# Nanobody variants against a Litoreibacter GNAT family acetyltransferase

Target acetyltransferase: MSDRPTRHVHVSLRPYRRGDGPATHRVFYDAVHRGAAAHYSPYEREAWAPVDTPPDGWDDKLLAQNCQVAEMERRIVGFMSLTETGHIDMAFVAPQVMGAGVADQLYGRLEADARASGLAELTTDASHLARRFFARHGWEVVAAQTIKANGRDIENFRMHKTL

Starting nanobody (VHH): EVQLVESGGGLVQPGGSLRLSCAASGFIFNFFLASWVRQAPGKGLEWVAVIGGFSGATDYVDSVKGRFTISRDNAKKSLYLQMNSLRAEDTAVYYCARVRLLRNQFRSFEIDVRGQGTLVTVSS

The two are predicted to dock like this:
């Protein structure tokens, strides 16, 4: 699997807005169950994303962050969010556009916002799949770690970038 | 230094309008939720309205919905509350606040920083 997009699709970026919950959660759900299938068992993916509808607090969490949404022909195909402390909380693209530069465009906007805001560093907890993406953008793994999701251990990586 | 300074309070008759302003300084305004909270005489703080920094999403306590409008201008680092159809029960000191979500709920937050307040009196 390539570290870089082999092609680019055109998307437009905009802030997350009220009502985006179902579409962004669908992207998350599909990215977990289809996009991450090579790295996580069905049981791990079920524990990570157990339902295909947004849980309570989904909308408000993303409305409170710098969350950018990528649209292609009025359809949400990706989203990524940045907290006031410089943590990238969520980063997902639809499987149909994986490897087509959508995540790169989302990340580029958030990194630019972080630099303009004077943040000194960025952090994230990256899946096995996302780890290569962040590494390509100059991030380093600080630790491999295990989190609990719905009673199961899910492996991911704490990553860091100095700005 | 992080500061929030309110203005625009005063005496107004029932049914009247006021516009409150808040000037923010010392922090990156657009990264934070901002809120108006109020304290009526002899009562505790009551949440009035909240607005997201990047999203611009709003929420209001039911007693002011349809009458009050919260807004912000991130370029000017300013928060506003347009209060229409004022009632005697709206009499309070109004505070501008920087807030942080608890449990990922817009209506469940803690006050991080607040100003000195501006008095709104609604009386005949």
């Amino acid at each position: 699997m390539s570290d870089r997009p082999t092609r680019h699709v055109h998307v437009s970026l905009r802030p997350y807005r009220r009502g985006d919950g179902p579409a962004t959660h669908r992207v998350f759900y599909d990215a977990v169950h289809r996009g991450a299938a090579a790295h996580y068992s069905p049981y791990e993916r079920e524990a990570w994303a157990p339902v295909d509808t947004p849980p309570d607090g989904w909308d408000d969490k993303l409305l409170a962050q710098n969350c950018q949404v990528a649209e292609m022909e009025r359809r949400i195909v990706g989203f990524m969010s940045l907290t006031e402390t410089g943590h990238i909380d969520m980063a997902f693209v639809a499987p149909q556009v994986m490897g087509a530069g959508v995540a790169d465009q989302l990340y580029g906007r958030l990194e630019a916002d972080a630099r303009a805001s004077g943040l000194a560093e960025l952090t994230t907890d990256a899946s096995h799949l996302a780890r290569r993406f962040f590494a390509r953008h100059g991030w380093e793994v600080v630790a491999a770690q295990t989190i609990k999701a719905n009673g199961r251990d899910i492996e991911n990586f704490r990553m860091h970038k100095t700005l | 230094e992080v500061q929030l300074v309110e203005s625009g309070g005063g005496l107004v008759q029932p049914g009247g309008s006021l516009r409150l302003s808040c000037a923010a300084s010392g922090f990156i305004f657009n990264f934070f939720l901002a809120s108006w909270v109020r304290q009526a005489p002899g009562k505790g703080l009551e949440w009035v309205a909240v607005i997201g920094g990047f999203s611009g999403a709003t929420d209001y306590v039911d007693s002011v919905k349809g009458r009050f409008t919260i807004s912000r201008d991130n370029a000017k680092k300013s928060l506003y509350l347009q209060m229409n159809s004022l009632r005697a029960e709206d009499t309070a000191v109004y505070y501008c606040a920087r807030v942080r979500l608890l449990r990922n709920q817009f209506r469940s937050f803690e006050i991080d920083v607040r100003g000195q307040g501006t008095l709104v009196t609604v009386s005949s």

The site centres on a target helix carrying Asp60, Lys61, Leu63 and Ala64, with Gly57 in the loop before it and Asn66 in the strand after it. It extends to the loop residue Arg18 and to a patch formed by Thr83, Glu84, Leu119 and a second helix carrying Asp113 and Ser117.

In the starting binder, CDR1 covers that patch with Ile28, Phe31 and Phe32, while its Leu33 meets target Ala64. CDR2 sets Phe54 against target Asn66, Ser55 and Ala57 against Leu63, and Thr58 beside Arg18. CDR3 lies along the first helix and its preceding loop, using Leu101, Asn104 and Phe106. Numbering is sequential along each chain and follows no antibody scheme.

All structures and binding outcomes here are computational predictions, not measurements. Each design makes one replacement in the incumbent, the best design so far, and is compared with it.

## 1. N104G

With N104G in CDR3, computed binding goes down. Binder Asn104 rests against target Gly57 and Lys61, where the loop runs into the helix. Glycine leaves no side chain to do this, and the variant cannot be placed on the target with confidence. Lost packing and a more flexible loop are both plausible causes. The starting design remains the incumbent.

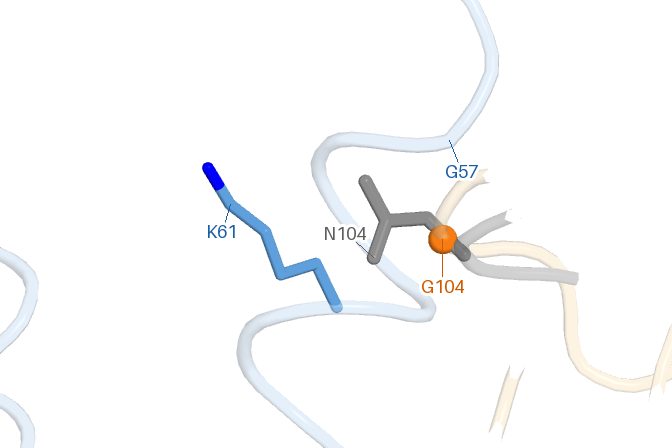
N104G beside target Gly57 and Lys61, with the old side chain in gray, the new residue in orange and target residues in blue. Throughout, dashed lines are the polar contacts of just the one model drawn; the text follows the consensus of the predictions, so the two can differ.

## 2. G52V

The CDR2 replacement G52V is strongly disfavored by the calculation. Binder Gly52 only grazes target Leu63, and with valine there is no reliable model of the complex. A glycine with so little contact can still matter: it may leave room for Leu63, or allow a backbone shape that a branched side chain resists. Gly52 stays.

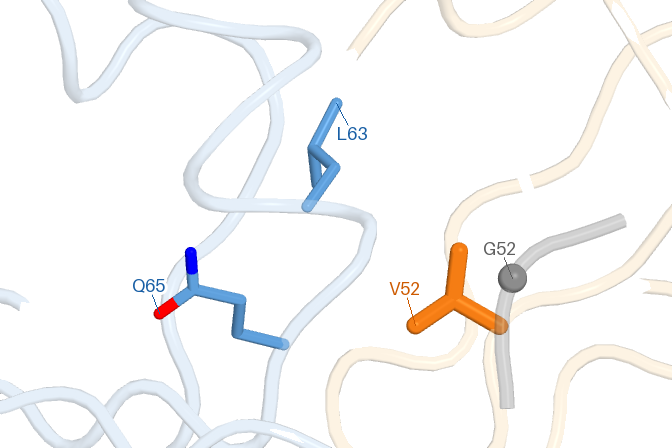
G52V with target Leu63 and Gln65.

## 3. F31K

F31K, in CDR1, gives a much poorer predicted binder. The ring of binder Phe31 lies across target Thr83, Glu84, Ser117 and Leu119. Lysine could in principle pair with Glu84, but no dependable binding arrangement emerges. The patch appears to need a broad nonpolar face, which a flexible, charged chain cannot supply. Phe31 is kept.

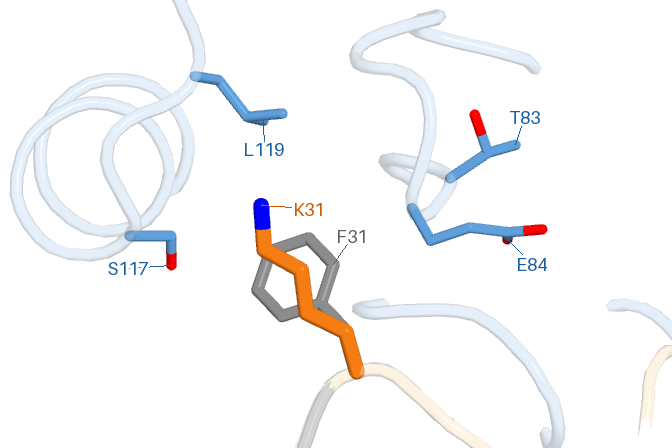
F31K laid onto the earlier design's pose, with target Thr83, Glu84, Ser117 and Leu119.

## 4. N104S

The N104S design scores far below the incumbent. Serine is polar like asparagine but shorter, and may not reach target Gly57 and Lys61 as the amide does. The variant's position on the target is uncertain, so contacts cannot explain why the penalty is larger than for glycine. Polarity alone seems insufficient here, and Asn104 stays.

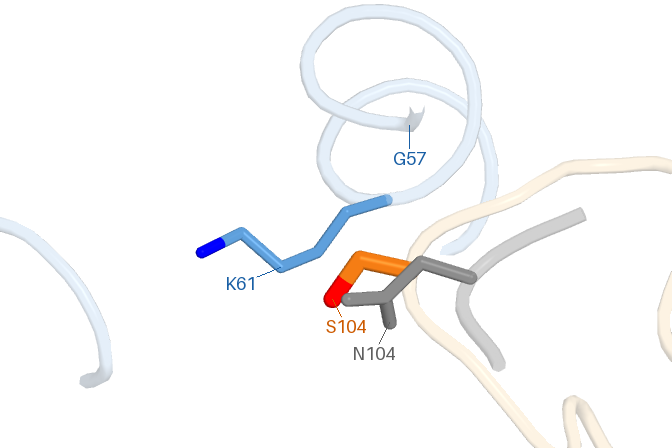
N104S superposed on the earlier design's pose, near target Gly57 and Lys61.

## 5. F106L

F106L, in CDR3, is disfavored by the calculation. Binder Phe106 makes a backbone hydrogen bond to target Asp60 and lies against both Asp60 and Leu63. Leucine preserves the hydrogen bond and the Asp60 packing but loses Leu63. The smaller side chain probably covers too little of the helix's nonpolar surface, and the replacement is dropped.

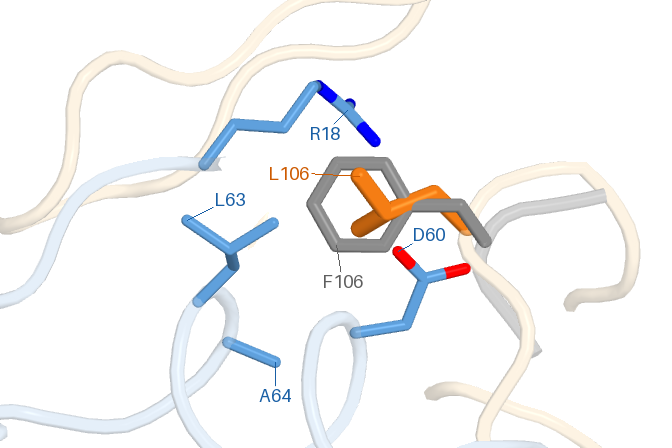
F106L among target Arg18, Asp60, Leu63 and Ala64.

## 6. Q105S

With Q105S in CDR3, computed binding goes up sharply. Binder Gln105 makes only glancing contact with target Asp56, Gly57 and Asp60, and serine just brushes Asp60. Elsewhere, binder Ile28 gains contact with target Leu119.

Serine adds no bond to the target, so its own contacts do not explain the size of the gain. One inference is that a small, neutral residue lets its neighbours, Asn104 and Phe106, settle more easily against the target. Q105S is carried forward in the new incumbent.

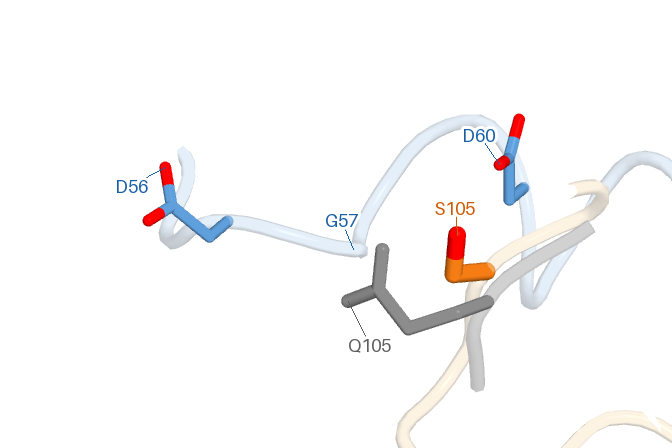
Q105S with target Asp56, Gly57 and Asp60.

## 7. S105D

S105D scores below the new incumbent. Where binder Ser105 lightly touches target Asp60, aspartate brings a negative charge close to that residue's carboxylate. Repulsion between like charges is a likely cost, and Ser105 is retained.

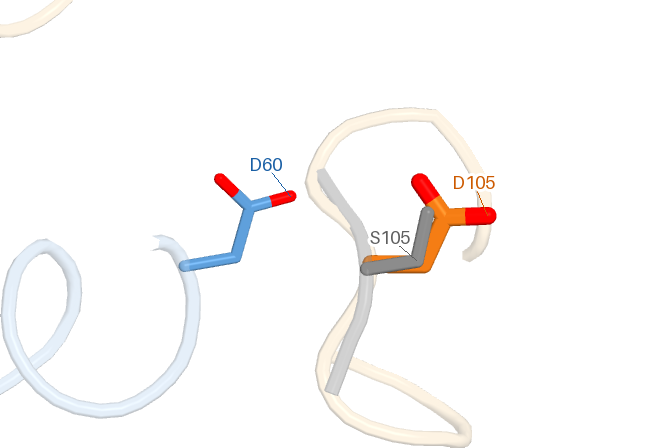
S105D next to target Asp60.

## 8. F106W

The F106W design is a poorer predicted binder. In the incumbent, binder Phe106 contacts target Asp60, Leu63 and Ala64. Tryptophan keeps the backbone hydrogen bond to Asp60, adds a hydrogen bond to that residue's backbone and still meets Leu63. However, it loses Ala64, and binder Leu101 loses its contact with Asp60.

The added bond apparently does not repay the disturbed packing. Taken with the leucine result, this suggests that phenylalanine best matches the shape of the helix surface, and it stays.

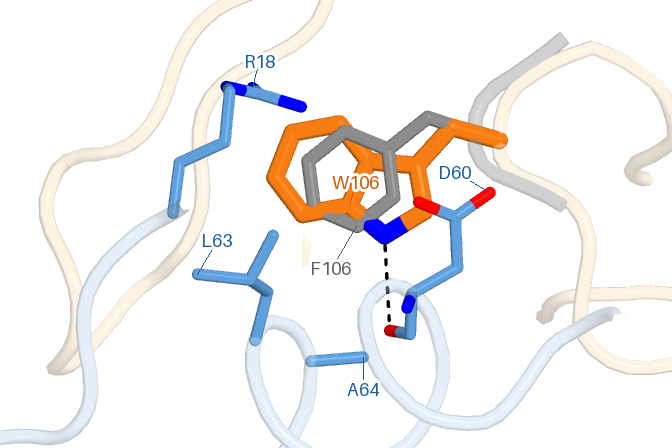
F106W with target Arg18, Asp60, Leu63 and Ala64.

## 9. F31Y

Computed binding goes down steeply with F31Y. The incumbent's Phe31 sits among target Leu82, Thr83, Glu84, Ser117 and Leu119. With tyrosine the binder adopts a different pose, in which Tyr31 hydrogen-bonds to target Gln68 and Arg109 and leans on Asp113.

Tyrosine adds only a hydroxyl, but the original patch may have neither room nor a partner for it. As with lysine, a polar tip seems unwelcome, and the new hydrogen bonds belong to a less favored arrangement. Phe31 stays.

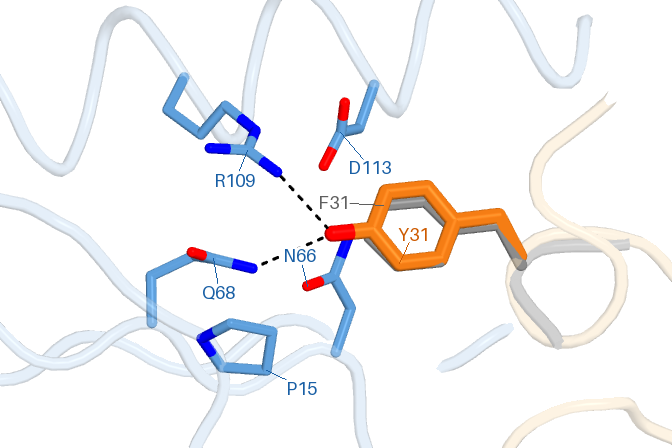
F31Y with the old binder laid onto the new pose, showing target Pro15, Asn66, Gln68, Arg109 and Asp113.

## 10. N104W

N104W is heavily disfavored by the calculation. Binder Trp104 contacts target Gly57 and Lys61 just as asparagine does, so the contacts leave the drop unexplained. Since glycine and serine also fare worse, the position may depend on asparagine's particular combination of size and polarity. The incumbent is unchanged.

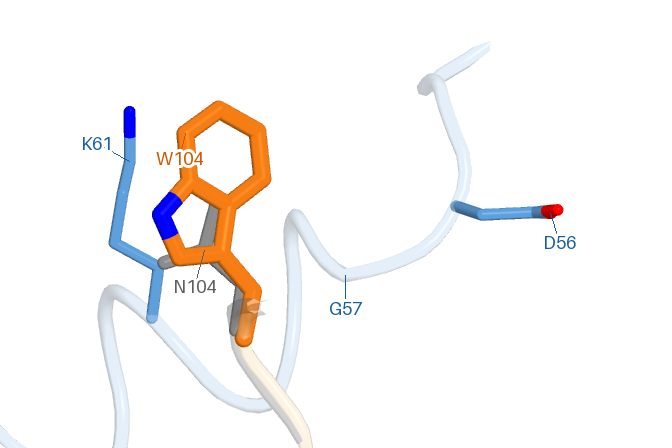
N104W beside target Asp56, Gly57 and Lys61.

## 11. S105R

With S105R, computed binding goes down. Binder Ser105 has only a marginal contact with target Asp60, whereas arginine reaches Asp56, lies against it and forms a salt bridge. Surface salt bridges often yield little, because the charges give up water and a long side chain gives up freedom. Here the extra bulk may also hinder the seating of CDR3. Ser105 is kept.

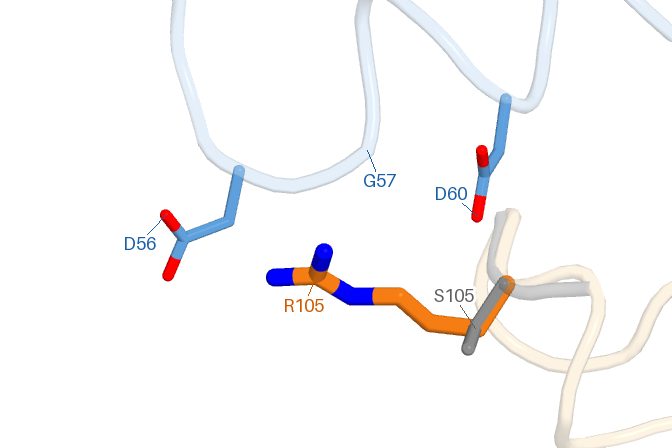
S105R with target Asp56, Gly57 and Asp60.

## 12. F54S

F54S, in CDR2, scores far below the incumbent. Binder Phe54 covers target Asn66 on the strand, and the serine variant has no trustworthy placement. Although asparagine is polar, its flat amide can lie against an aromatic ring. Serine probably offers too little surface to take over that role, so Phe54 stays.

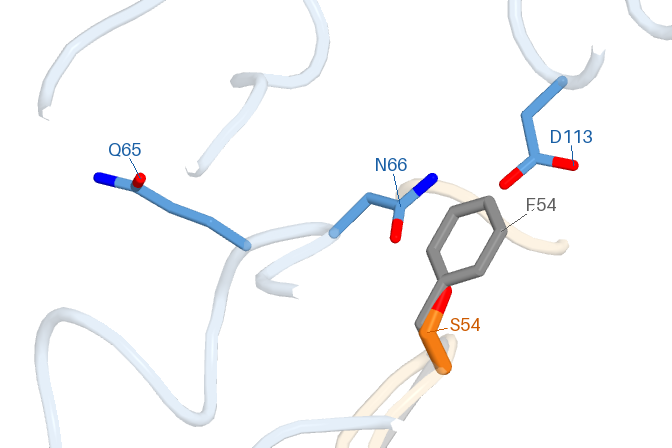
F54S laid onto the earlier design's pose, with target Gln65, Asn66 and Asp113.

## 13. F54P

The F54P design is a far poorer predicted binder. Proline removes the ring that covers target Asn66, and the calculation does not settle on a convincing complex. Proline also restricts the CDR2 backbone, but serine's large loss occurs without that restriction. The missing aromatic surface is the simplest shared explanation, and Phe54 is retained.

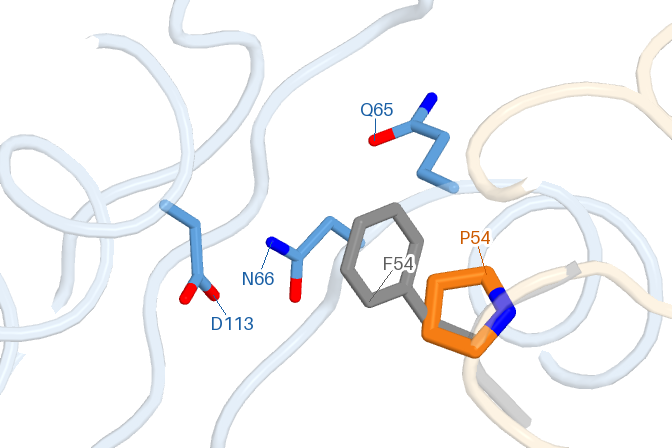
F54P superposed on the earlier design's pose, near target Gln65, Asn66 and Asp113.

## 14. I28F

I28F, in CDR1, scores about level with the incumbent. Binder Ile28 contacts target Ser117 and Leu119. Phenylalanine keeps only Ser117, while binder Phe31 gains contact with target Asn66. These changes may offset one another, or side-chain bulk may matter little at position 28. With no clear gain, the replacement is not carried forward.

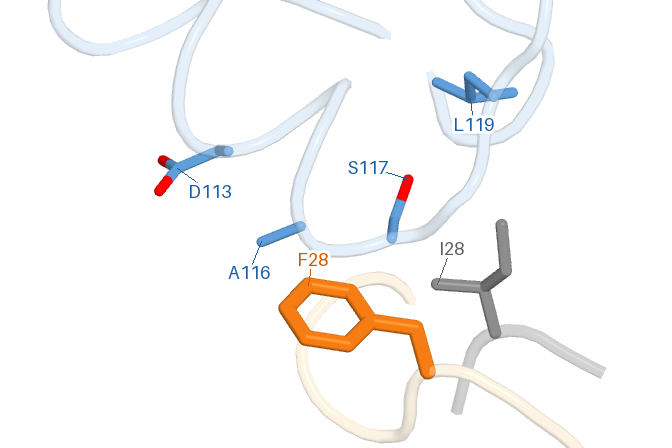
I28F with target Asp113, Ala116, Ser117 and Leu119.

## 15. L33K

The calculation strongly disfavors L33K in CDR1. Binder Leu33 meets target Ala64, a small nonpolar spot on the helix. With lysine, the binding geometry is uncertain. Alanine's methyl group offers nothing to compensate a charge, so lysine probably suits this spot poorly. Leu33 stays.

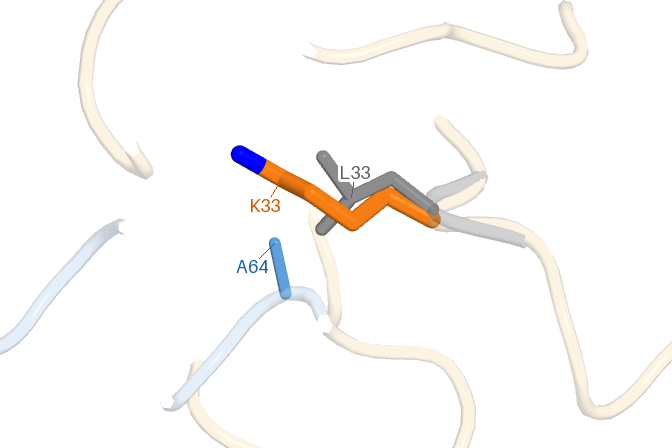
L33K laid onto the earlier design's pose, beside target Ala64.

## 16. S105H

S105H makes a poorer predicted binder. Binder Ser105 grazes only target Asp60, while histidine skims Asp56, Gly57 and Asp60, much as the original glutamine does. Glutamine, aspartate, arginine and histidine differ in charge, yet all are larger than serine and all score below it. That points to small size as the useful property, and Ser105 remains.

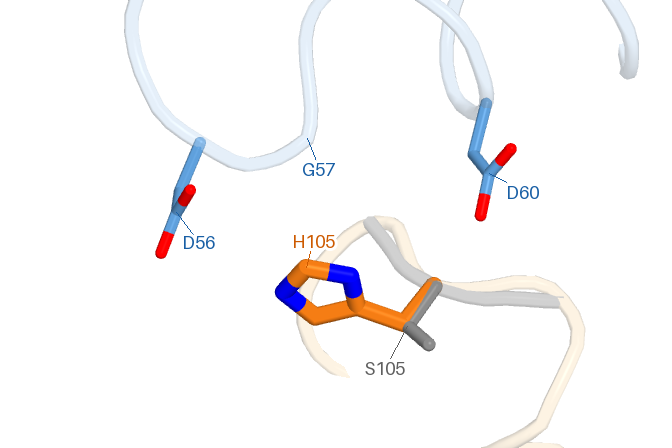
S105H near target Asp56, Gly57 and Asp60.

## 17. L33F

With L33F, computed binding goes down by a wide margin. Binder Leu33 fits against target Ala64, but the phenylalanine variant cannot be positioned reliably. Nonpolar character alone therefore seems insufficient, perhaps because the larger, rigid ring crowds the helix or nearby binder residues. Together with lysine, this suggests a need for a compact aliphatic side chain. Leu33 is kept.

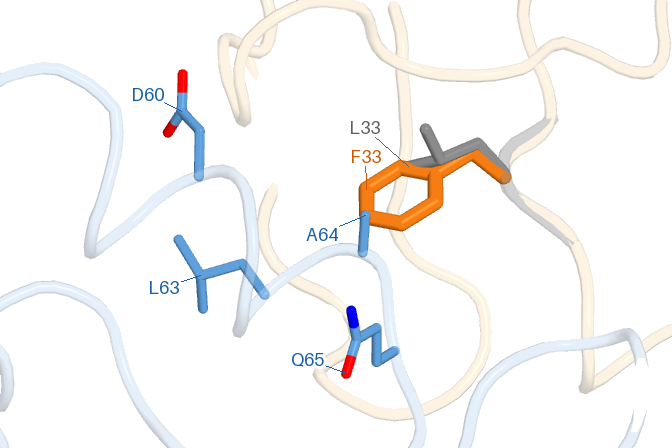
L33F superposed on the earlier design's pose, with target Asp60, Leu63, Ala64 and Gln65.

## 18. I28P

The CDR1 replacement I28P scores above the incumbent. Binder Pro28 keeps isoleucine's contact with target Ser117 and gives up Leu119. Phenylalanine shows the same pattern without a gain, so these contacts do not account for the improvement. Proline's constrained backbone may instead hold CDR1 in a shape that presents Phe31 and Phe32 well. I28P joins Q105S in the new incumbent.

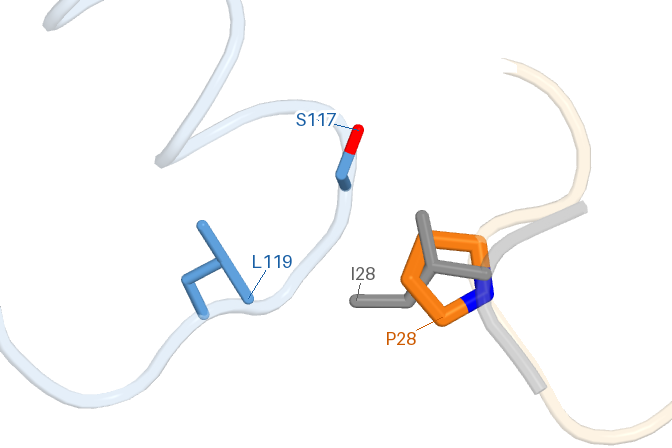
I28P with target Ser117 and Leu119.

## The resulting design

The best design overall carries I28P and Q105S. It is a far better predicted binder than the start, and its interface is modelled with confidence.

Final nanobody: EVQLVESGGGLVQPGGSLRLSCAASGFPFNFFLASWVRQAPGKGLEWVAVIGGFSGATDYVDSVKGRFTISRDNAKKSLYLQMNSLRAEDTAVYYCARVRLLRNSFRSFEIDVRGQGTLVTVSS

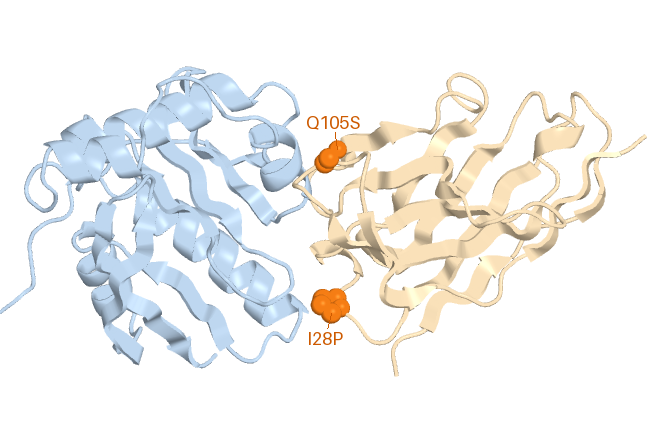
The whole final complex, with the target in pale blue, the binder in pale orange and the side chains from I28P and Q105S as orange spheres.

## What this target wants from a binder

The predictions favor closely fitted nonpolar side chains on all three binder loops. Phe31 lies against target Leu82, Glu84, Asp113, Ser117 and Leu119, and Phe54 covers target Asn66 and Asp113. Phe106 spans target Asp60, Leu63 and Ala64, with its backbone hydrogen-bonded to Asp60, while Leu33 supplies a compact partner for Ala64. Binder Asn104 is preferred over both smaller and larger residues beside target Gly57 and Lys61.

Other modelled contacts are untested by replacement. Binder Ser55 hydrogen-bonds to the backbone of target Leu63, and the backbone of binder Thr58 bonds to target Arg18. Binder Phe32, Ala57 and Leu101 add further packing.

Where contact is lighter, the calculation favors residues that seem to leave room or set loop shape: glycine at binder position 52, a small neutral serine at 105 and proline at 28. It disfavors charge or an added hydroxyl at 31, charge or an aromatic ring at 33, valine at 52, loss of the aromatic ring at 54, and either a smaller or a larger side chain at 106. At 105 it disfavors extra bulk and a negative charge beside target Asp60. In these predictions, preserving the existing fit counts for more than adding a hydrogen bond or salt bridge.